User: The target is 2-amino-4-hydroxy-6-hydroxymethyldihydropteridine pyrophosphokinase from Polyangiaceae. What site does this antibody Fv cover?

Target: MRRVVIGLGSNLGDREGTIASAIERLGADPAVRVVATSPLYESEPAGGPPQGDYLNAAVLIETDLPGREILERALAVERTLGRVRPASIAWGPRTIDLDLLWIEGEVIAEPGLDVPHPRLHERSFALRPLLDVAPDARDPRDGSSFASVPAASSPIRRVRNSA

Starting Fv: VH: QVQLVQSGAEVKKPGASVKVSCKASGYTFTYYDLNWMRQAPGQGLEWMGWIDTDNGETTYADKFQGRVTFTLDTSISTAYMELSRLRSDDTAVYYCARELASGRALNFDYWGQGTLVTVSS VL: DVVMTQSPLSLPVTLGQPASISCRSSQSFVTYQDDAKLHWYLQKPGQSPQLLIYLTIDRYSGVPDRFSGSGSGTDFTLKISRVEAEDVGVYYCMQGQLLPATFGQGTKLEIK

Modelled complex:
């Protein structure tokens, strides 16, 4: 079984509880072993009036499932936990989203599935939790360490003590 | 391969209703929401709304609220759009499209081939 | 509703030359961790629309790298670095940030 990191985010409702529930649901699949979870990180929205902050985390799992099946399991968790959409906003506060960030040793480029996540190098809110659970993770495209990416050391607010 | 196949063209009189089907294949139907758009001849695209393919919840653009109904038959991976009280300005090609990621951005990666609905007296 | 205004509406281009299409929204959007939910579609003659760019800058799988998106706030741009014959059609920007989702009027790209 190889290592896989899934990013999690929430900015609606019980954000910490929803992230914890998402990890639990992923681990309920016997093909998936949850190995580690990161601390929570928090970021503020840009533009417009103040709204609730976005919480992010990552989970390290081990699995032999193909990347498409991992993605589909993540999407199933999103749908189960994210049944509420605000009526006036297509994109805004959401119960949960799960992103397939990295599969050790794998590069995937298929419709709707890109691994490593194409924006991972730009996103401290994804890189920091990823490095918490997989500090030795390397980009399979060029062998470089994610720890050396500039966004990995950008300021980000760690939330006290949850999962 | 992902496909969305729509029902054939329809000709209707004003005041009638039309029901367009959209059959999905090549992916797990309940994992991706479906959206409906239309395009009047020689005109741009207009979003009509979406349906959650897992629980059947719908959102309609205000312009169509009260005249449009989205439904599903998940046993055959098929969505339906019914538009009632048709008017001549409802003449358009109607499209179903799959969201790239459920509930995230309304970015539509696969579109049906389109269904021409003509409303004329 | 958010109005998306495209410019130009008609774009004749010589093969191999660059092209640029502007899209302006009537509102600036609250964003969290991603670029605005601003997408670009190409509708080739007689075809359904196809996704080119999503989330302002992300190229959909299989789209050539001569297509690029950029922008922020209310101003967004699609660029084609070298126009090819297969690029002919109508280009639409679309915002998926606020309901109802809305499209620009379309830009018809033609080869001179």
């Amino acid at each position: 079984m190889r290592r896989v990191v899934i990013g999690l985010g929430s900015n609606l409702g019980d954000r910490e509880g929803t992230i914890a529930s998402a990890i639990e649901r992923l681990g309920a699949d016997p093909a998936v072993r949850v190995v580690a979870t990161s601390p929570l990180y928090e970021s503020e929205p840009a533009g417009g009036p103040p709204q609730g902050d976005y919480l992010n985390a990552a989970v390290l799992i081990e699995t032999d499932l193909p990347g498409r099946e991992i993605l589909e399991r993540a999407l199933a968790v999103e749908r189960t936990l994210g049944r509420v959409r605000p009526a006036s906003i297509a994109w805004g506060p959401r119960t949960i989203d799960l992103d397939l960030l990295w599969i050790e040793g794998e590069v995937i480029a298929e419709p709707g599935l890109d691994v490593p996540h194409p924006r991972l190098h730009e996103r401290s809110f994804a890189l920091r939790p990823l490095l918490d659970v997989a500090p030795d993770a390397r980009d399979p495209r060029d062998g470089s360490s994610f720890a050396s990416v500039p966004a990995a050391s950008s300021p980000i607010r760690r939330v006290r003590n949850s999962a | 391969q992902v496909q969305l196949v729509q029902s054939g063209a329809e000709v209707k009189k004003p005041g009638a209703s039309v029901k367009v089907s959209c059959k999905a294949s090549g992916y797990t139907f309940t994992y991706y929401d479906l959206n409906w758009m239309r395009q009047a001849p020689g005109q741009g695209l207009e979003w009509m709304g979406w349906i959650d393919t897992d629980n059947g919840e719908t959102t309609y653009a205000d312009k169509f609220q009260g005249r449009v109904t989205f439904t599903l038959d998940t046993s055959i991976s098929t969505a339906y759009m019914e538009l009632s009280r048709l008017r001549s300005d409802d003449t358009a090609v109607y499209y179903c499209a799959r969201e790239l990621a459920s509930g995230r951005a309304l970015n539509f990666d696969y579109w049906g081939q389109g269904t021409l609905v003509t409303v004329s007296s | 509703d958010v109005v998306m205004t495209q410019s130009p509406l008609s774009l004749p281009v010589t093969l191999g030359q660059p092209a640029s299409i502007s899209c302006r929204s009537s509102q600036s959007f609250v964003t969290y961790q991603d670029d605005a939910k601003l997408h670009w579609y190409l509708q080739k003659p007689g075809q359904s629309p196809q996704l080119l760019i999503y989330l302002t800058i992300d190229r959909y799988s299989g789209v050539p790298d001569r297509f690029s998106g950029s922008g922020s706030g209310t101003d967004f741009t699609l660029k084609i670095s070298r126009v090819e014959a297969e690029d002919v059609g109508v280009y639409y920007c679309m915002q998926g940030q606020l309901l109802p989702a809305t499209f620009g009027q379309g830009t018809k790209l033609e080869i001179k």

Expert: It spans a broad, charged surface, including target R79, D97, D99 and R119, with packing against target Y54, W91 and P111. Numbering runs sequentially along each chain, not by an antibody scheme. All structures and binding effects here are computed predictions, not measurements.

User: What does light Y60F + S61D do as a first step?

Expert: In CDR-L2, Y60 rests on target P111, and S61 grazes target A109, E110 and P111. The pair ranks worse than the start and is dropped. No reliable pose emerges, so contacts cannot explain why.

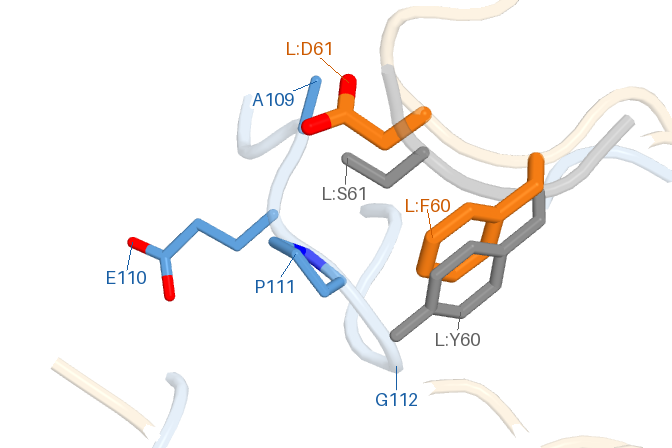
Light Y60F + S61D near target A109, E110 and P111, with old side chains gray, new ones orange and target residues blue. These views use one predicted model apiece and draw its polar contacts as dashes; the description keeps to bonds found in a majority of the models.

User: And light T31N + Y32F, in CDR-L1?

Expert: T31 shares a backbone hydrogen bond with target A46, while Y32 lies against target P45, Q51 and Y54 and hydrogen-bonds to Q51. This is predicted to be very harmful, so the start stands. The complex cannot be placed confidently, and neither replacement can be singled out.

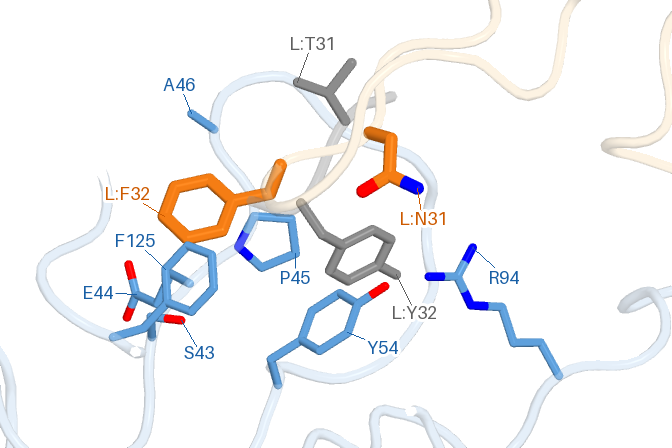
Light T31N + Y32F near target P45, A46 and Y54.

User: What about heavy L100N + L106D, in CDR-H3?

Expert: L100 only brushes target G112, and L106 skims target R85 and A90. The variant ranks better and becomes the best design so far. Heavy N100 stays marginal, while D106 forms a salt bridge with target R94. Elsewhere, light L55 gains a backbone hydrogen bond to target R119, and heavy E99 loses its bridge to target R85. Trading a little-used leucine for a complementary charge plausibly helps, though that change is not isolated.

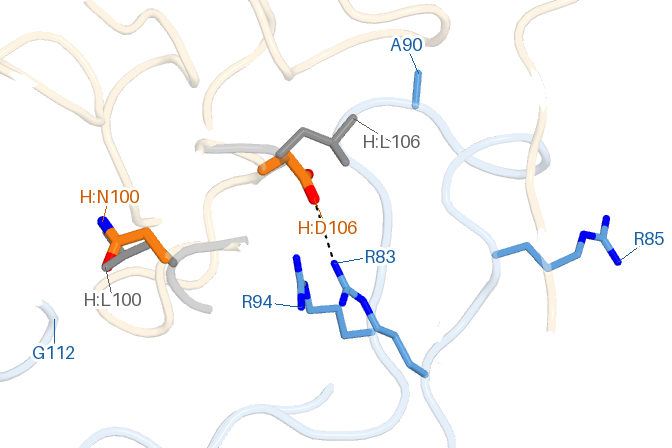
Heavy L100N + L106D near target R85, R94 and G112.

User: How does heavy D106L + light Q97R fare?

Expert: Heavy D106 holds that bridge to target R94, and light Q97, in CDR-L3, grazes target A90 and W91. The step ranks far worse and is discarded. Its pose is uncertain, but removing an acid and adding a positive charge near target arginines may be unfavorable.

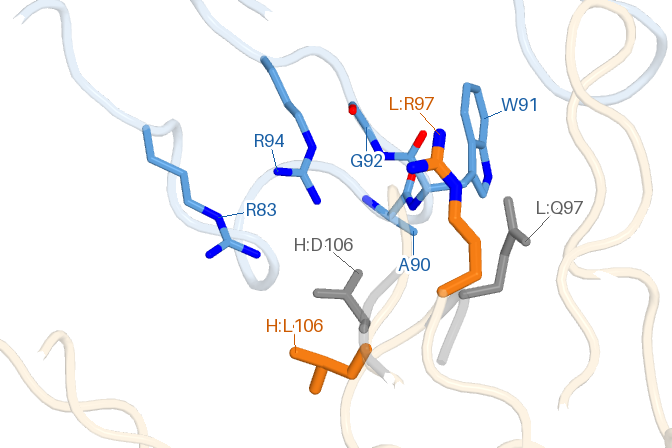
Heavy D106L + light Q97R, laid onto the earlier design's pose, near target A90, W91 and R94.

User: And heavy R104Y + light L99F?

Expert: Heavy R104, in CDR-H3, forms salt bridges with target E78, D97 and D99, and light L99, in CDR-L3, just reaches target A87. The pair is predicted to be harmful and is not kept. Heavy Y104 hydrogen-bonds to target D99, and light F99 only brushes target A90 and W91. The likely cost is losing a positive charge beside an acidic cluster.

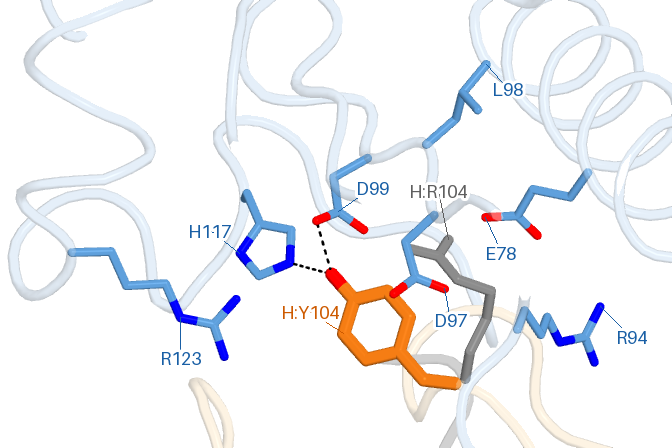
Heavy R104Y near target E78, D97 and D99.

User: What happens with light Y32F + Y60N?

Expert: Y32 now lies against target E44, P45 and Y54, while Y60 rests on target P111 and hydrogen-bonds to the target G112 backbone. This ranks worse, so both tyrosines stay. Light F32 packs against target P45, Q51 and Y54, but N60 hardly reaches target P111. That thinner contact may contribute, though the two effects cannot be separated.

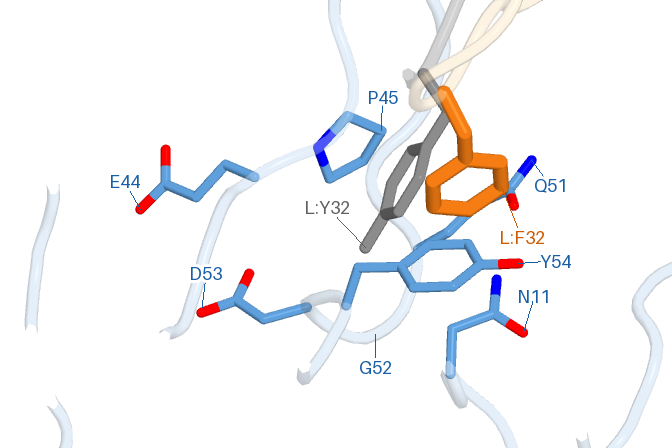
Light Y32F near target P45, Q51 and Y54.

User: And light Q33T + D58V?

Expert: Q33, in CDR-L1, sits against target Y54 and F125 and hydrogen-bonds to target N56 and, through backbone, R123. D58, in CDR-L2, forms a salt bridge with target R119. Predicted to be very harmful, the pair is dropped. There is no dependable pose, but threonine may lack glutamine's reach, and valine cannot pair with a charge.

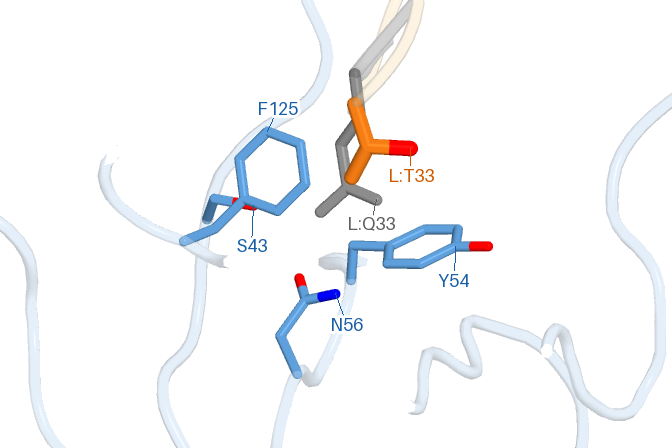
Light Q33T near target Y54, N56 and F125.

User: What about light Y32I + D58L?

Expert: Y32 contacts target E44, P45 and Y54, and D58 bridges to target R119. The result ranks far worse and is set aside. Light I32 retains only target P45, while L58 lies against target P118 and R119 without a charge pair. Both steps removing light D58 fare badly, suggesting that its charge matters, though neither isolates it.

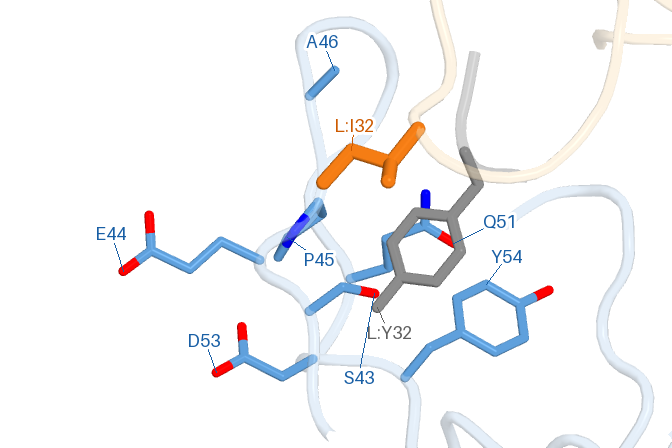
Light Y32I near target E44, P45 and Y54.

User: How does heavy D33Q + light L55I compare?

Expert: Heavy D33, in CDR-H1, forms a salt bridge with target R79, and light L55, in CDR-L2, has its backbone hydrogen bond to target R119. The step is predicted to be harmless, ranking about the same, and is not carried forward. Heavy Q33 still leans on target R79, while light I55 has no stable contact. New hydrogen bonds, from heavy Y32 to target E72 and light Y32 to target Q51, may offset the losses.

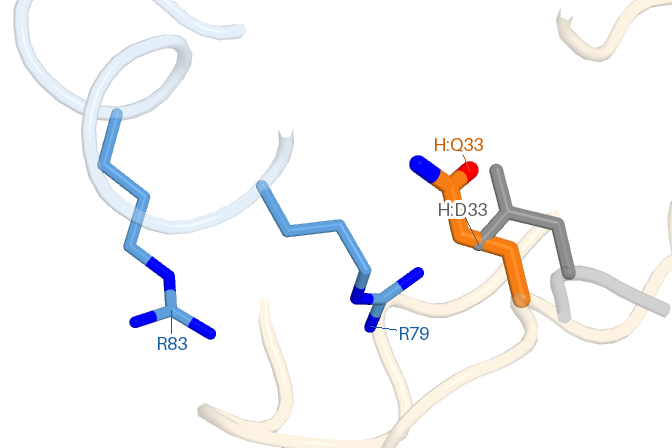
Heavy D33Q near target R79 and R83.

User: And heavy Y31V + light Y32G?

Expert: Heavy Y31, in CDR-H1, rests on target E72 and A76, with a backbone hydrogen bond to target R79. Light Y32 covers target E44, P45 and Y54. This ranks better, and both replacements are kept. Heavy V31 retains the backbone bond and meets target E72 and L75, and heavy T28 gains a hydrogen bond to target E72. Light G32 only skims target A46 and Y54. A closer fit along the target helix may outweigh the lost aromatic packing.

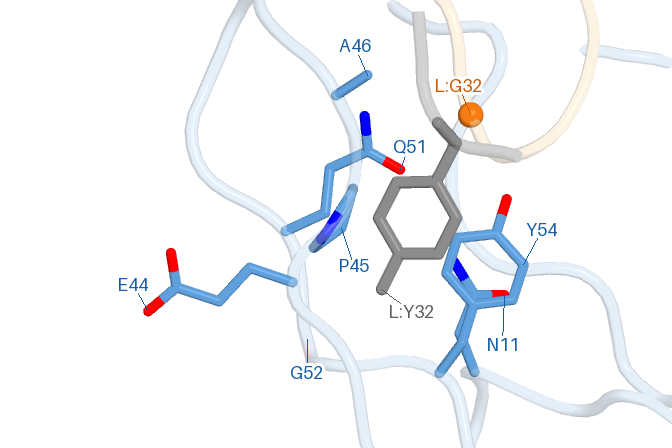
Light Y32G near target P45, A46 and Y54.

User: What does light G32W + Q97Y do?

Expert: G32 has those faint contacts, and Q97 grazes target A90 and W91. The pair is predicted to be harmful and is dropped. Light W32 spreads over target N11, P45, Q51 and Y54, while Y97 brushes target I89, W91 and G92. The added contacts do not explain the decline.

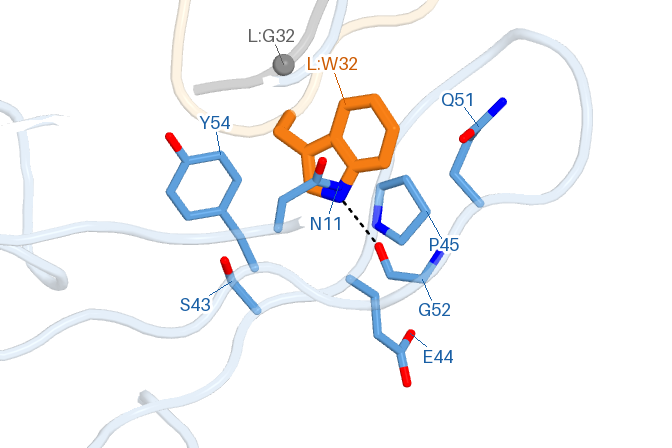
Light G32W near target N11, P45, Q51 and Y54.

User: And heavy E99L + light I57R?

Expert: Heavy E99, in CDR-H3, again bridges to target R85 in the best design so far, and light I57, in CDR-L2, rests on target R119. The step is predicted to be helpful and is carried forward. Heavy L99 and N35 now pack against target W91, and heavy D52 picks up target R85, although heavy R104 loses target E78. Light R57 forms a salt bridge with target E122 while still touching the like-charged R119. Covering the tryptophan, adding the charge pair, or both could account for the gain.

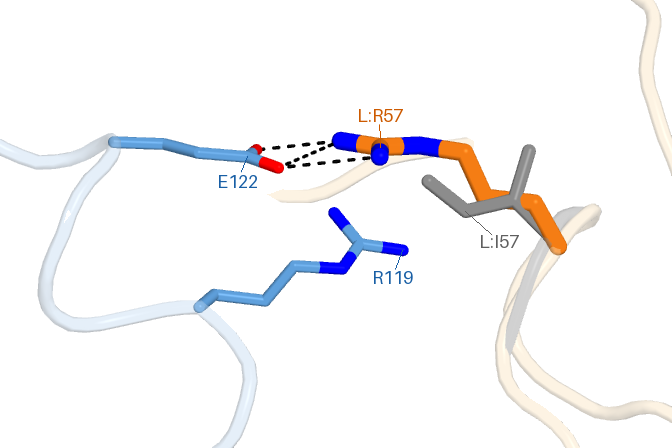
Light I57R near target R119 and E122.

User: What about light Y60S + L98Y?

Expert: Y60 sits on target P111, and L98, in CDR-L3, skims target S88, I89 and A90. The variant ranks better and becomes the best design so far. Light S60 scarcely meets target P111, and Y98 has no lasting contact, so neither explains the result directly. The benefit may be indirect: heavy R104 gains packing and a backbone hydrogen bond with target R94, though heavy W50 and D52 lose target R85.

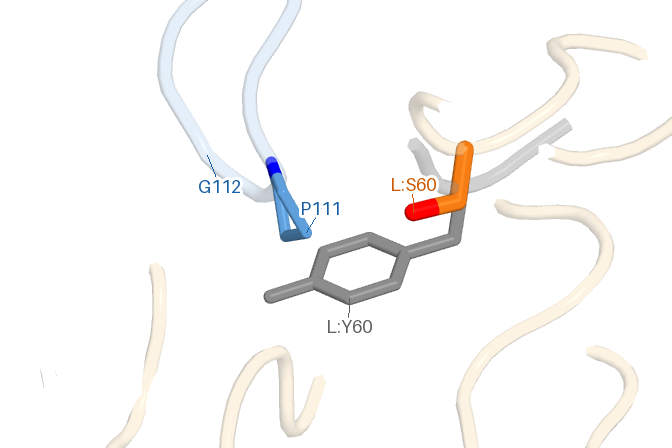
Light Y60S near target P111 and G112.

User: And heavy D54I + Y110R?

Expert: D54, in CDR-H2, grazes target R79, and Y110, in CDR-H3, rests on target P111. This ranks worse and is not kept. Heavy I54 packs against target R79 and R110 stays on target P111, but heavy R104 and D109 lose their packing on target R94 and P111, respectively. Those losses may outweigh gains such as a bridge from heavy E57 to target R85.

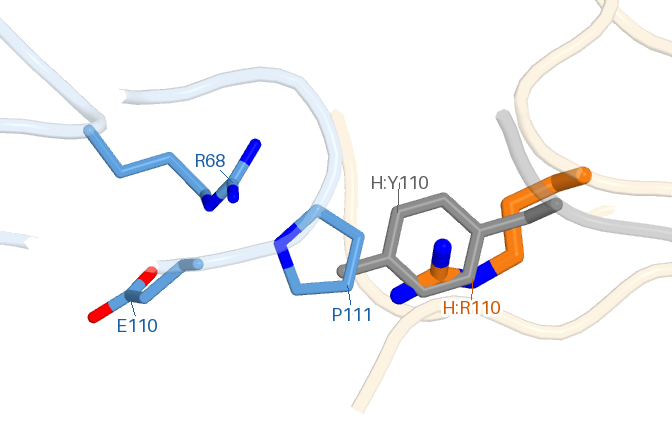
Heavy Y110R near target R68, E110 and P111.

User: Which design is best overall?

Expert: The one carrying heavy Y31V + E99L + L100N + L106D and light Y32G + I57R + Y60S + L98Y. It ranks far better than the start, and its interface is predicted with confidence.

Final Fv: VH: QVQLVQSGAEVKKPGASVKVSCKASGYTFTVYDLNWMRQAPGQGLEWMGWIDTDNGETTYADKFQGRVTFTLDTSISTAYMELSRLRSDDTAVYYCARLNASGRADNFDYWGQGTLVTVSS VL: DVVMTQSPLSLPVTLGQPASISCRSSQSFVTGQDDAKLHWYLQKPGQSPQLLIYLTRDRSSGVPDRFSGSGSGTDFTLKISRVEAEDVGVYYCMQGQYLPATFGQGTKLEIK

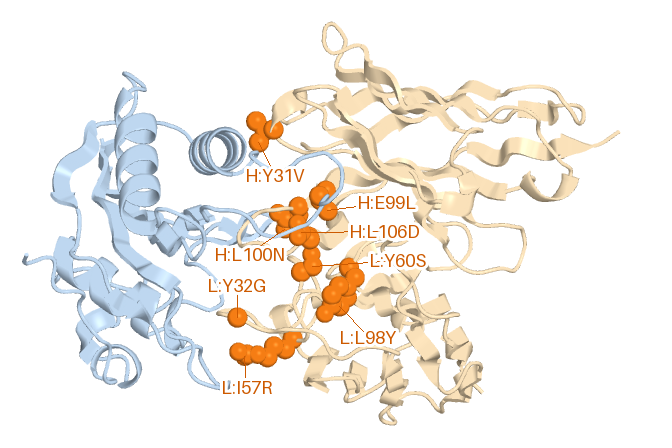
The whole final complex, with the target pale blue, the binder pale orange and side chains that differ from the start as orange spheres.

User: What does this target want from a binder?

Expert: The predictions favor complementary charges, although paired replacements leave individual contributions uncertain. Acids face target arginines: heavy D106 at R94, heavy D52 at R79 and R83, light D34 at R123, and light D35 and D58 at R119. Arginines face target acids: heavy R104 at D97 and light R57 at E122.

They also favor nonpolar side chains around target W91, supplied by heavy W50, L99 and F108 and light L99 and A101. Heavy V31 offers compact packing at target E72 and L75, heavy Y110 covers target P111, and light Q33 provides a long polar side chain reaching target S43 and N56.

The predictions argue against removing the charges at heavy 104, heavy 106 or light 58, shortening light Q33, or enlarging light Q97. Light 32 and 60 need not be aromatic, and extra contact alone does not ensure better predicted binding.